Scientist: What surface does the binder cover on this bacterial cupin type-2 domain-containing protein?

Target: MPKIDIASVPERTGSNYPAPFAEQAGKRIKLALGNAGKLQDFGVNLTTLPPGASSSQRHWHSHEDEFVYVLSGDMVLVTNAGEQTLHAHDCAAFPKNVADGHQLLNRGKVNAVYLEIGSRHVEDACTYPDVDLHAPAGDAGYTHKDGSPY

Starting binder: DDDDDDDDEQVITPNMTRKEFLNSALFRRVMKKVRRRFERFMEEFGGDDDASLPVRIKAKLKNQPEQVFQHRLKNEEDLEAFMRMVRDTRRDR

Computed backbone of the complex, before any changes:
Amino acid sequence: MPKIDIASVPERTGSNYPAPFAEQAGKRIKLALGNAGKLQDFGVNLTTLPPGASSSQRHWHSHEDEFVYVLSGDMVLVTNAGEQTLHAHDCAAFPKNVADGHQLLNRGKVNAVYLEIGSRHVEDACTYPDVDLHAPAGDAGYTHKDGSPY
Amino acid sequence: DDDDDDDDEQVITPNMTRKEFLNSALFRRVMKKVRRRFERFMEEFGGDDDASLPVRIKAKLKNQPEQVFQHRLKNEEDLEAFMRMVRDTRRDR
Repeated sequence: MPKIDIASVPERTGSNYPAPFAEQAGKRIKLALGNAGKLQDFGVNLTTLPPGASSSQRHWHSHEDEFVYVLSGDMVLVTNAGEQTLHAHDCAAFPKNVADGHQLLNRGKVNAVYLEIGSRHVEDACTYPDVDLHAPAGDAGYTHKDGSPY
Repeated sequence: DDDDDDDDEQVITPNMTRKEFLNSALFRRVMKKVRRRFERFMEEFGGDDDASLPVRIKAKLKNQPEQVFQHRLKNEEDLEAFMRMVRDTRRDR
């Protein structure tokens, strides 16, 4: 059935980041809608950020486009240009291989809910400008910026 | 061991990375327990559209904070979706 019954999608709370980097990102709650629909070329997640949660560490991708659409609540978008508030029905796009890290923060008092979409590419590496964290290509997990493992 | 027969939740804190855990005998035991609970549920409540089996795994792996995987199982498709989510190794966005 092409319609996805959202009540039938498993829920994951947490983050795969090493412990120092998962405090705010580990509070996020994800429903992997793309996986439920058996999509292969890109991910689609319905993500809830409780108050104080972050979408991620601030980052950019070498080979993957990202897109977000806010469904409810407010979030702060952080980029090199500073901070912008996203309200319900705002959206943002993050083209691949643009060295301007992005991150969403919930600094409010209510949950924020957004749809996140990202392409999937085996050669993708993820760069984190603000912290000693790197995700090399080939799904090798997380490293320090010098390449050493955690 | 019968101490977790009726438990909706398994809590695991192995000194393992996620890759090590997914390839471990512990992981196979955790997933086998979920399947056995599901099979008993289907024997007793299969055909009752209002019934569901809650499952929850809290996993605190080496050098990571606790993660929570949860679902309510009504049928085989729900079980497979849960198991696929727990096995998913894609890094966070």

Colleague: Its third strand pairs with the target's Glu11 to Thr13, its third helix covers target Pro10, and a loop follows target Asn16 to Ala22. Its tail reaches charged target residues, including Arg28 and Glu64. All structures and binding outcomes here come from computed models of the complex and their scoring, not from measurement.

Scientist: What happens with phenylalanine in place of the binder's loop residue Pro65?

Colleague: It is predicted to destabilize the complex severely. The proline rests against target Ala19 and Ala22, whereas the variant has no reliable placement. The large ring may not fit there.

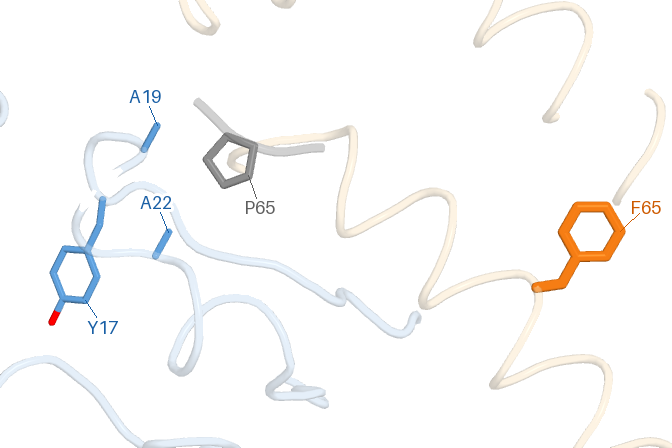
Phenylalanine in place of Pro65, overlaid on the earlier pose near target Tyr17, Ala19 and Ala22, with the old side chain gray, the new one orange and target residues blue. In every panel, a dashed line is a polar contact in that particular model; a bond that most other predictions lack is treated as absent in the text.

Scientist: And alanine in place of Thr89, in the binder's tail?

Colleague: The score is essentially unchanged. Threonine only grazes target Asp139 and alanine finds no lasting partner, so little seems at stake. The starting design remains the current lead.

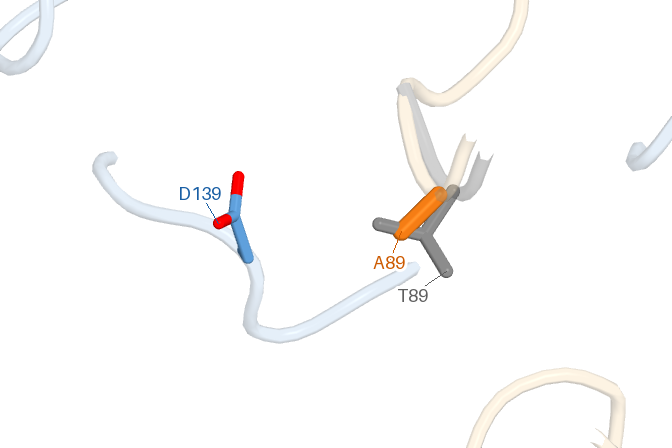
Alanine in place of Thr89, near target Asp139.

Scientist: Suppose the binder takes phenylalanine in place of Gln67, aspartate in place of His71 and tyrosine in place of Phe82.

Colleague: That variant is far inferior by the score. In the strand, Gln67 hydrogen-bonds to target Arg12 and Asn16, and His71 lies against target Ser8 to Pro10. Phe82, in the helix, just brushes that proline. The variant's binding position is too uncertain to read contacts from, and no single mutation can be blamed.

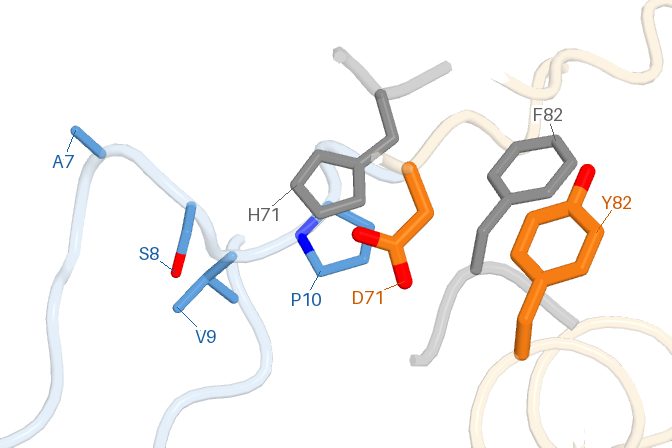
Aspartate in place of His71 and tyrosine in place of Phe82, beside target Ala7 to Pro10.

Scientist: What about just alanine in place of His71?

Colleague: It is predicted to strengthen binding, and becomes the current lead. Histidine's hydrogen bond to the target's Ser8 backbone goes, as does its packing on Ser8 and Val9. Alanine keeps the contact with target Pro10, and binder Phe82 now packs there too. A smaller side chain may let these nonpolar surfaces close together.

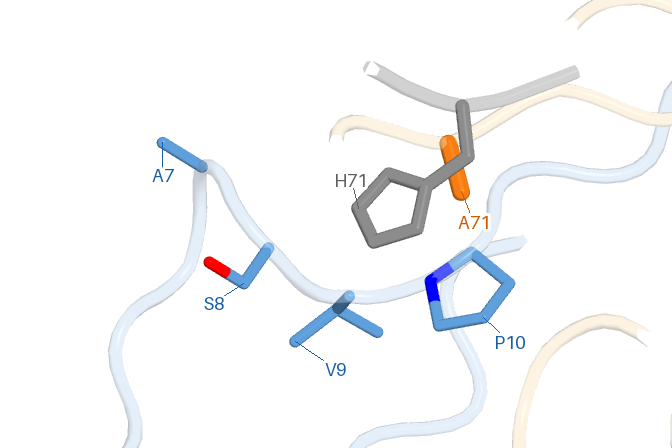
Alanine in place of His71, beside target Ala7 to Pro10.

Scientist: In the binder's third helix, how does alanine in place of Met85 fare?

Colleague: The mutation is computed to be favorable and carries forward. Methionine spans target Pro10, Glu11 and Arg12, while alanine touches only the proline. Binder Arg18 also ends up away from target Arg12, which may ease repulsion between positive charges, though the cause is uncertain.

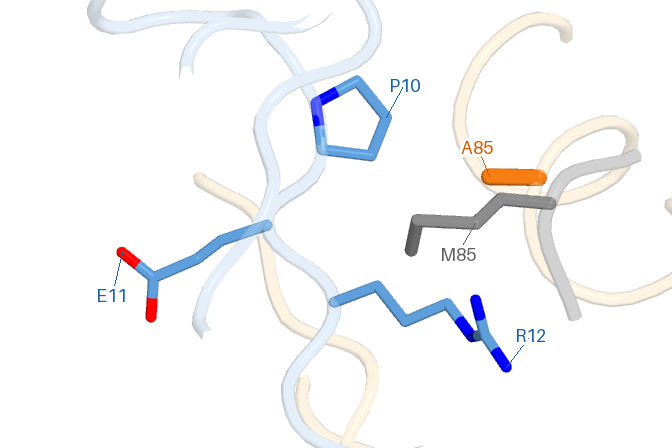
Alanine in place of Met85, by target Pro10, Glu11 and Arg12.

Scientist: Back in the binder's loop, what of glycine in place of Pro65?

Colleague: That is predicted to stabilize the complex, giving a new current lead. Packing on target Ala19 and Ala22 gives way to a backbone hydrogen bond with target Tyr17. Binder Glu66 pairs with the target's Ser15 backbone, and binder Asn63 moves from target Ala19 to Tyr150, although two hydrogen bonds to target Asn16 are lost. Unlike proline, glycine has an amide hydrogen, and unlike phenylalanine it is tiny and flexible, which probably lets the backbone pairing extend.

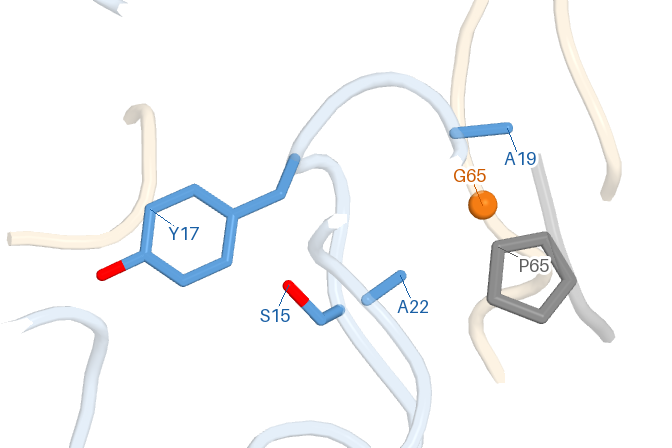
Glycine in place of Pro65, with target Ser15, Tyr17, Ala19 and Ala22.

Scientist: Next door in the binder, aspartate in place of Glu66?

Colleague: It is expected to hurt, so glutamate stays. The backbone bond to target Ser15 disappears, leaving only glancing contact, and binder Asn63 loses target Tyr150. The charge is the same, but aspartate is less suited to extended backbones, which may disturb the pairing.

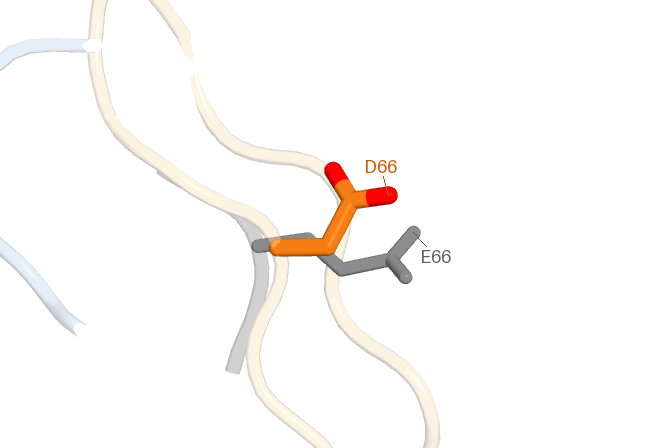
Aspartate in place of Glu66, with no target residue near enough to draw.

Scientist: And glycine in place of Asn63, in the same binder loop?

Colleague: It is computed to be about neutral and is not kept. Asparagine lies against target Tyr150 and hydrogen-bonds to its backbone, while glycine merely skims target Pro18. The Tyr150 contact appears dispensable.

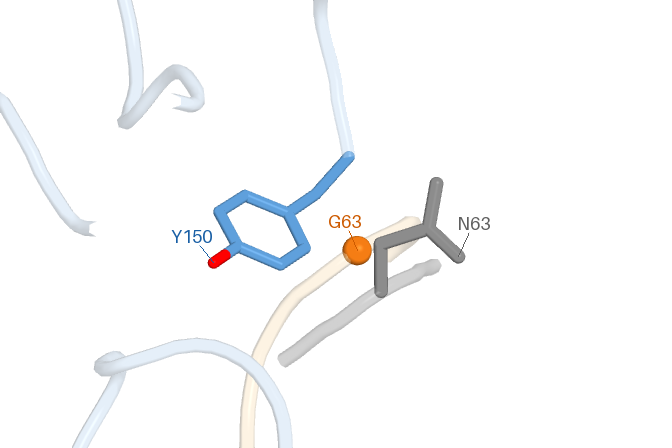
Glycine in place of Asn63, near target Tyr150.

Scientist: What does tyrosine in place of Asp92 do in the binder's tail?

Colleague: It is predicted to weaken binding. Aspartate forms salt bridges with target Arg12 and Arg28, plus hydrogen bonds to Ser15, Asn16 and Tyr142. Tyrosine trades these for packing and a hydrogen bond with target Lys30. A bulky neutral ring seems a poor match for this positive site, and aspartate stays.

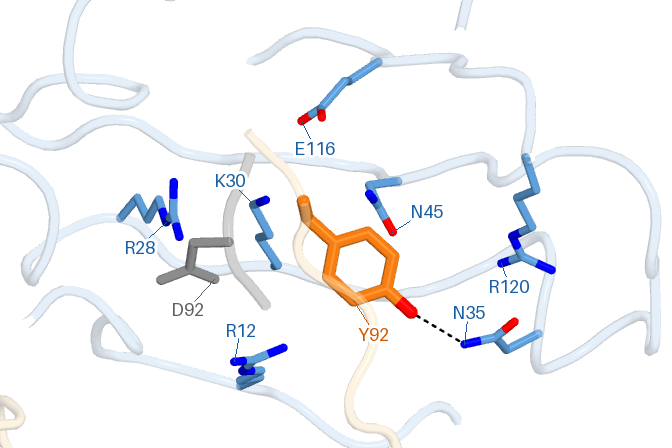
Tyrosine in place of Asp92, among target residues including Arg12, Arg28 and Lys30.

Scientist: How about glutamate in place of the binder's loop residue Gln64?

Colleague: The score hardly moves, so the current lead stands. Both side chains lean on target Asn16, and the added charge finds no salt bridge.

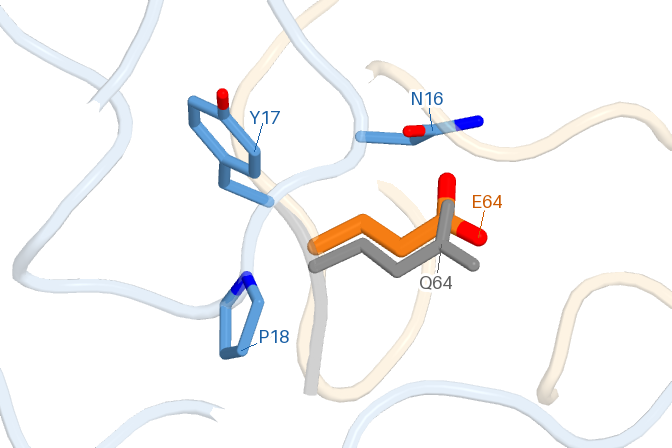
Glutamate in place of Gln64, beside target Asn16, Tyr17 and Pro18.

Scientist: And leucine in place of the binder's Asp92?

Colleague: This variant is inferior by the score. Leucine lies against target Arg12 and Arg28 but cannot form aspartate's salt bridges. As with tyrosine, binder Arg90 and Arg91 also lose hydrogen bonds to the target. Leucine is much nearer aspartate in shape, so the missing carboxylate probably explains both results.

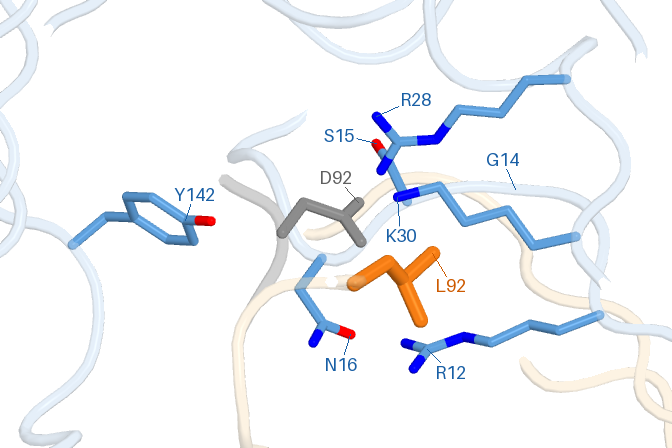
Leucine in place of Asp92, with target residues including Arg12, Ser15, Arg28 and Lys30.

Scientist: What if the binder's helix has glutamate in place of Ala85?

Colleague: No real change in binding is predicted, and alanine stays. Glutamate keeps the contact with target Pro10, adding a salt bridge to Arg12 and a hydrogen bond to Asn35. However, binder Gln67, Arg90 and Arg91 lose hydrogen bonds, perhaps cancelling the gain. Evidently a longer side chain can fit, so size alone does not explain alanine's advantage over methionine.

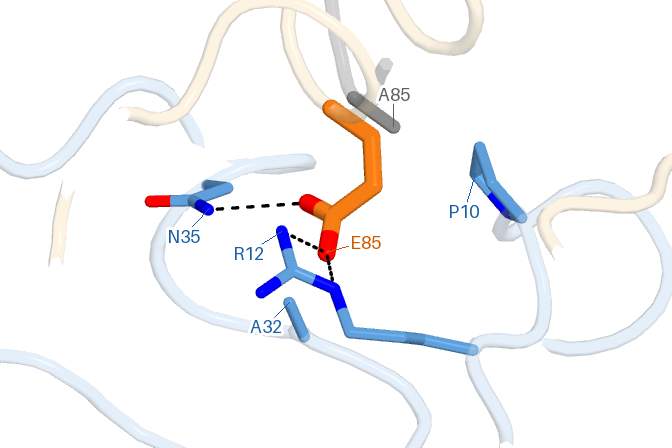
Glutamate in place of Ala85, with target Pro10, Arg12, Ala32 and Asn35.

Scientist: In the binder's strand, leucine in place of Gln67?

Colleague: It is expected neither to help nor to hurt, and is not adopted. Leucine gives up the hydrogen bond to target Arg12 but still packs against Ser15 and Asn16, suggesting that bond is optional.

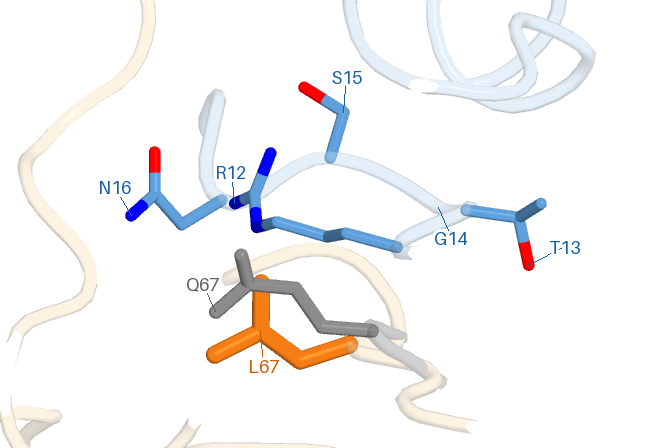
Leucine in place of Gln67, along target Arg12 to Asn16.

Scientist: How does histidine in place of the binder's Arg91 compare?

Colleague: It is computed to be unfavorable, so the tail keeps arginine. That side chain hydrogen-bonds to the target backbone at Ala135, Pro136 and Gly141, and lies against Ala135 and Tyr142. Histidine retains only the Ala135 packing, probably lacking the reach and the hydrogen-bond donors to engage those carbonyls.

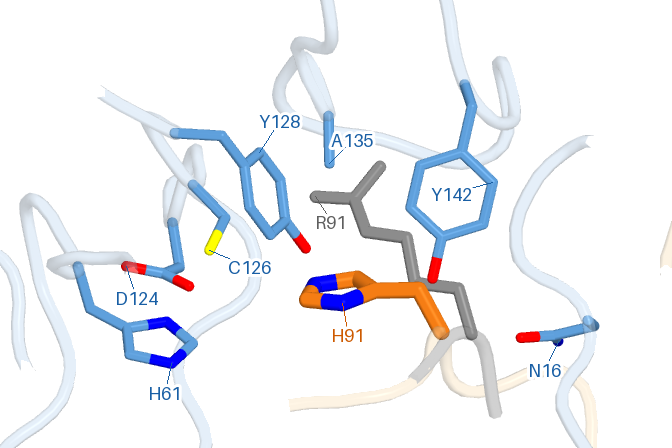
Histidine in place of Arg91, with target residues including Asp124, Ala135 and Tyr142.

Scientist: Consider a binder with glycine in place of Asn63, leucine in place of Ala81 and alanine in place of Thr89.

Colleague: Together they are expected to help, and all join the current lead. In the helix, Ala81 scarcely reaches target Pro10, whereas leucine covers Val9, Pro10 and Ala36, a nonpolar patch suited to it. Binder Asp78 and Arg84 also gain hydrogen bonds to target Ser8 and Asn35. Gly63 and Ala89 loosen contacts with target Tyr150 and Arg12, respectively. Each was neutral alone in earlier designs, so leucine is a plausible contributor, but no variant isolates it.

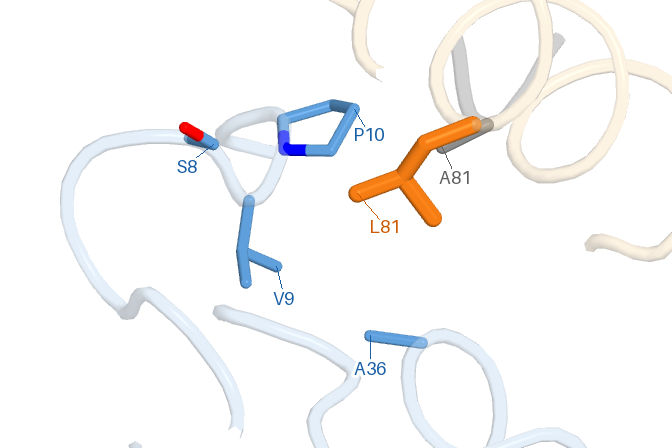
Leucine in place of Ala81, by target Ser8, Val9, Pro10 and Ala36.

Scientist: At the binder's tip, what about alanine in place of Arg93?

Colleague: The variant is about level by the score and is not kept. Arginine's salt bridge to target Glu64 and hydrogen bonds to His61 and Ser119 vanish. Alanine preserves the backbone bond to target Tyr17 and packing on His59. The contacts do not explain why the loss costs so little.

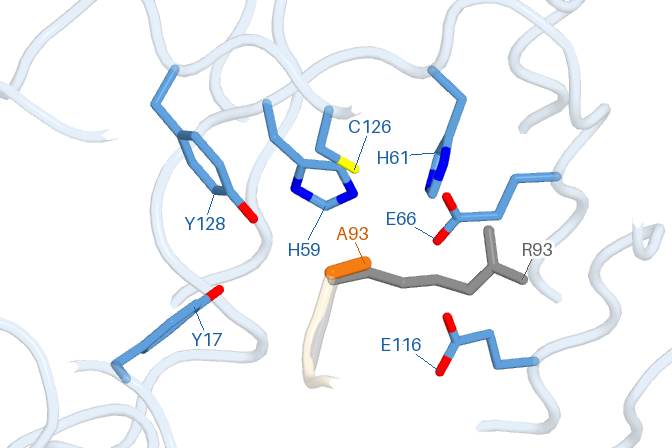
Alanine in place of Arg93, with target residues including Tyr17, His59 and His61.

Scientist: And arginine in place of the binder's Gln67?

Colleague: Predicted binding stays much the same, leaving the current lead in place. Arginine keeps the packing on target Ser15 and Asn16 but replaces the hydrogen bond to target Arg12 with contact between like charges. Binder Asp92 loses its bridge to Arg12, though not to Arg28. As with leucine, the retained packing may suffice.

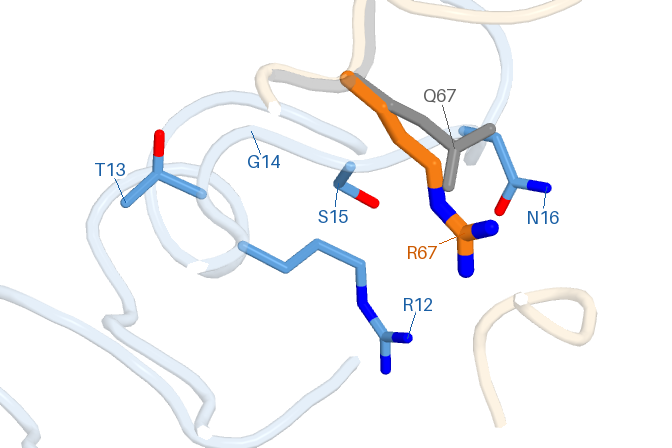
Arginine in place of Gln67, along target Arg12 to Asn16.

Scientist: Which design comes out best overall?

Colleague: The one carrying Gly63, Gly65, Ala71, Leu81, Ala85 and Ala89. It is far superior to the start by the score, with a confidently predicted interface.

Final binder: DDDDDDDDEQVITPNMTRKEFLNSALFRRVMKKVRRRFERFMEEFGGDDDASLPVRIKAKLKGQGEQVFQARLKNEEDLELFMRAVRDARRDR

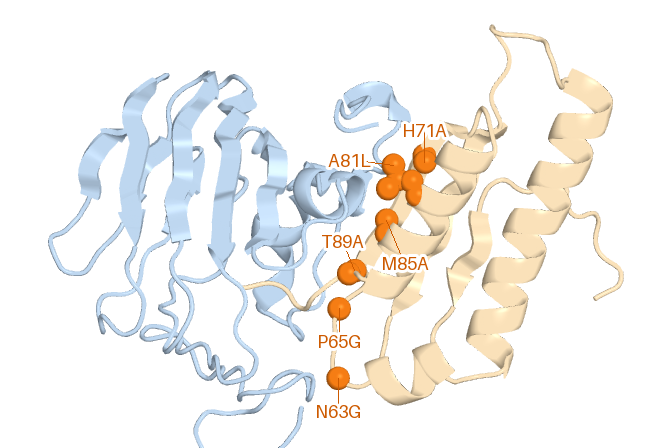
The final complex, with the target pale blue, the binder pale orange and side chains that differ from the start as orange spheres.

Scientist: So what does this target want from a binder?

Colleague: The predictions favor backbone pairing from binder Gly65, Glu66, Val68 and Gln70 to target Tyr17, Ser15, Thr13 and Glu11. Around target Pro10, they favor alanine at binder position 71, alanine or glutamate at 85, and nonpolar cover from Phe82 and probably Leu81. In the tail, they favor Asp92 against the target's positive cluster and Arg91 against its backbone carbonyls. Binder positions 63, 64, 67, 89 and 93 tolerate the single mutations tried, so a rich set of contacts need not mean a residue is essential. The predictions argue against proline or a bulky ring at binder position 65, aspartate at 66, histidine at 71 or 91, methionine at 85 and an uncharged replacement at 92.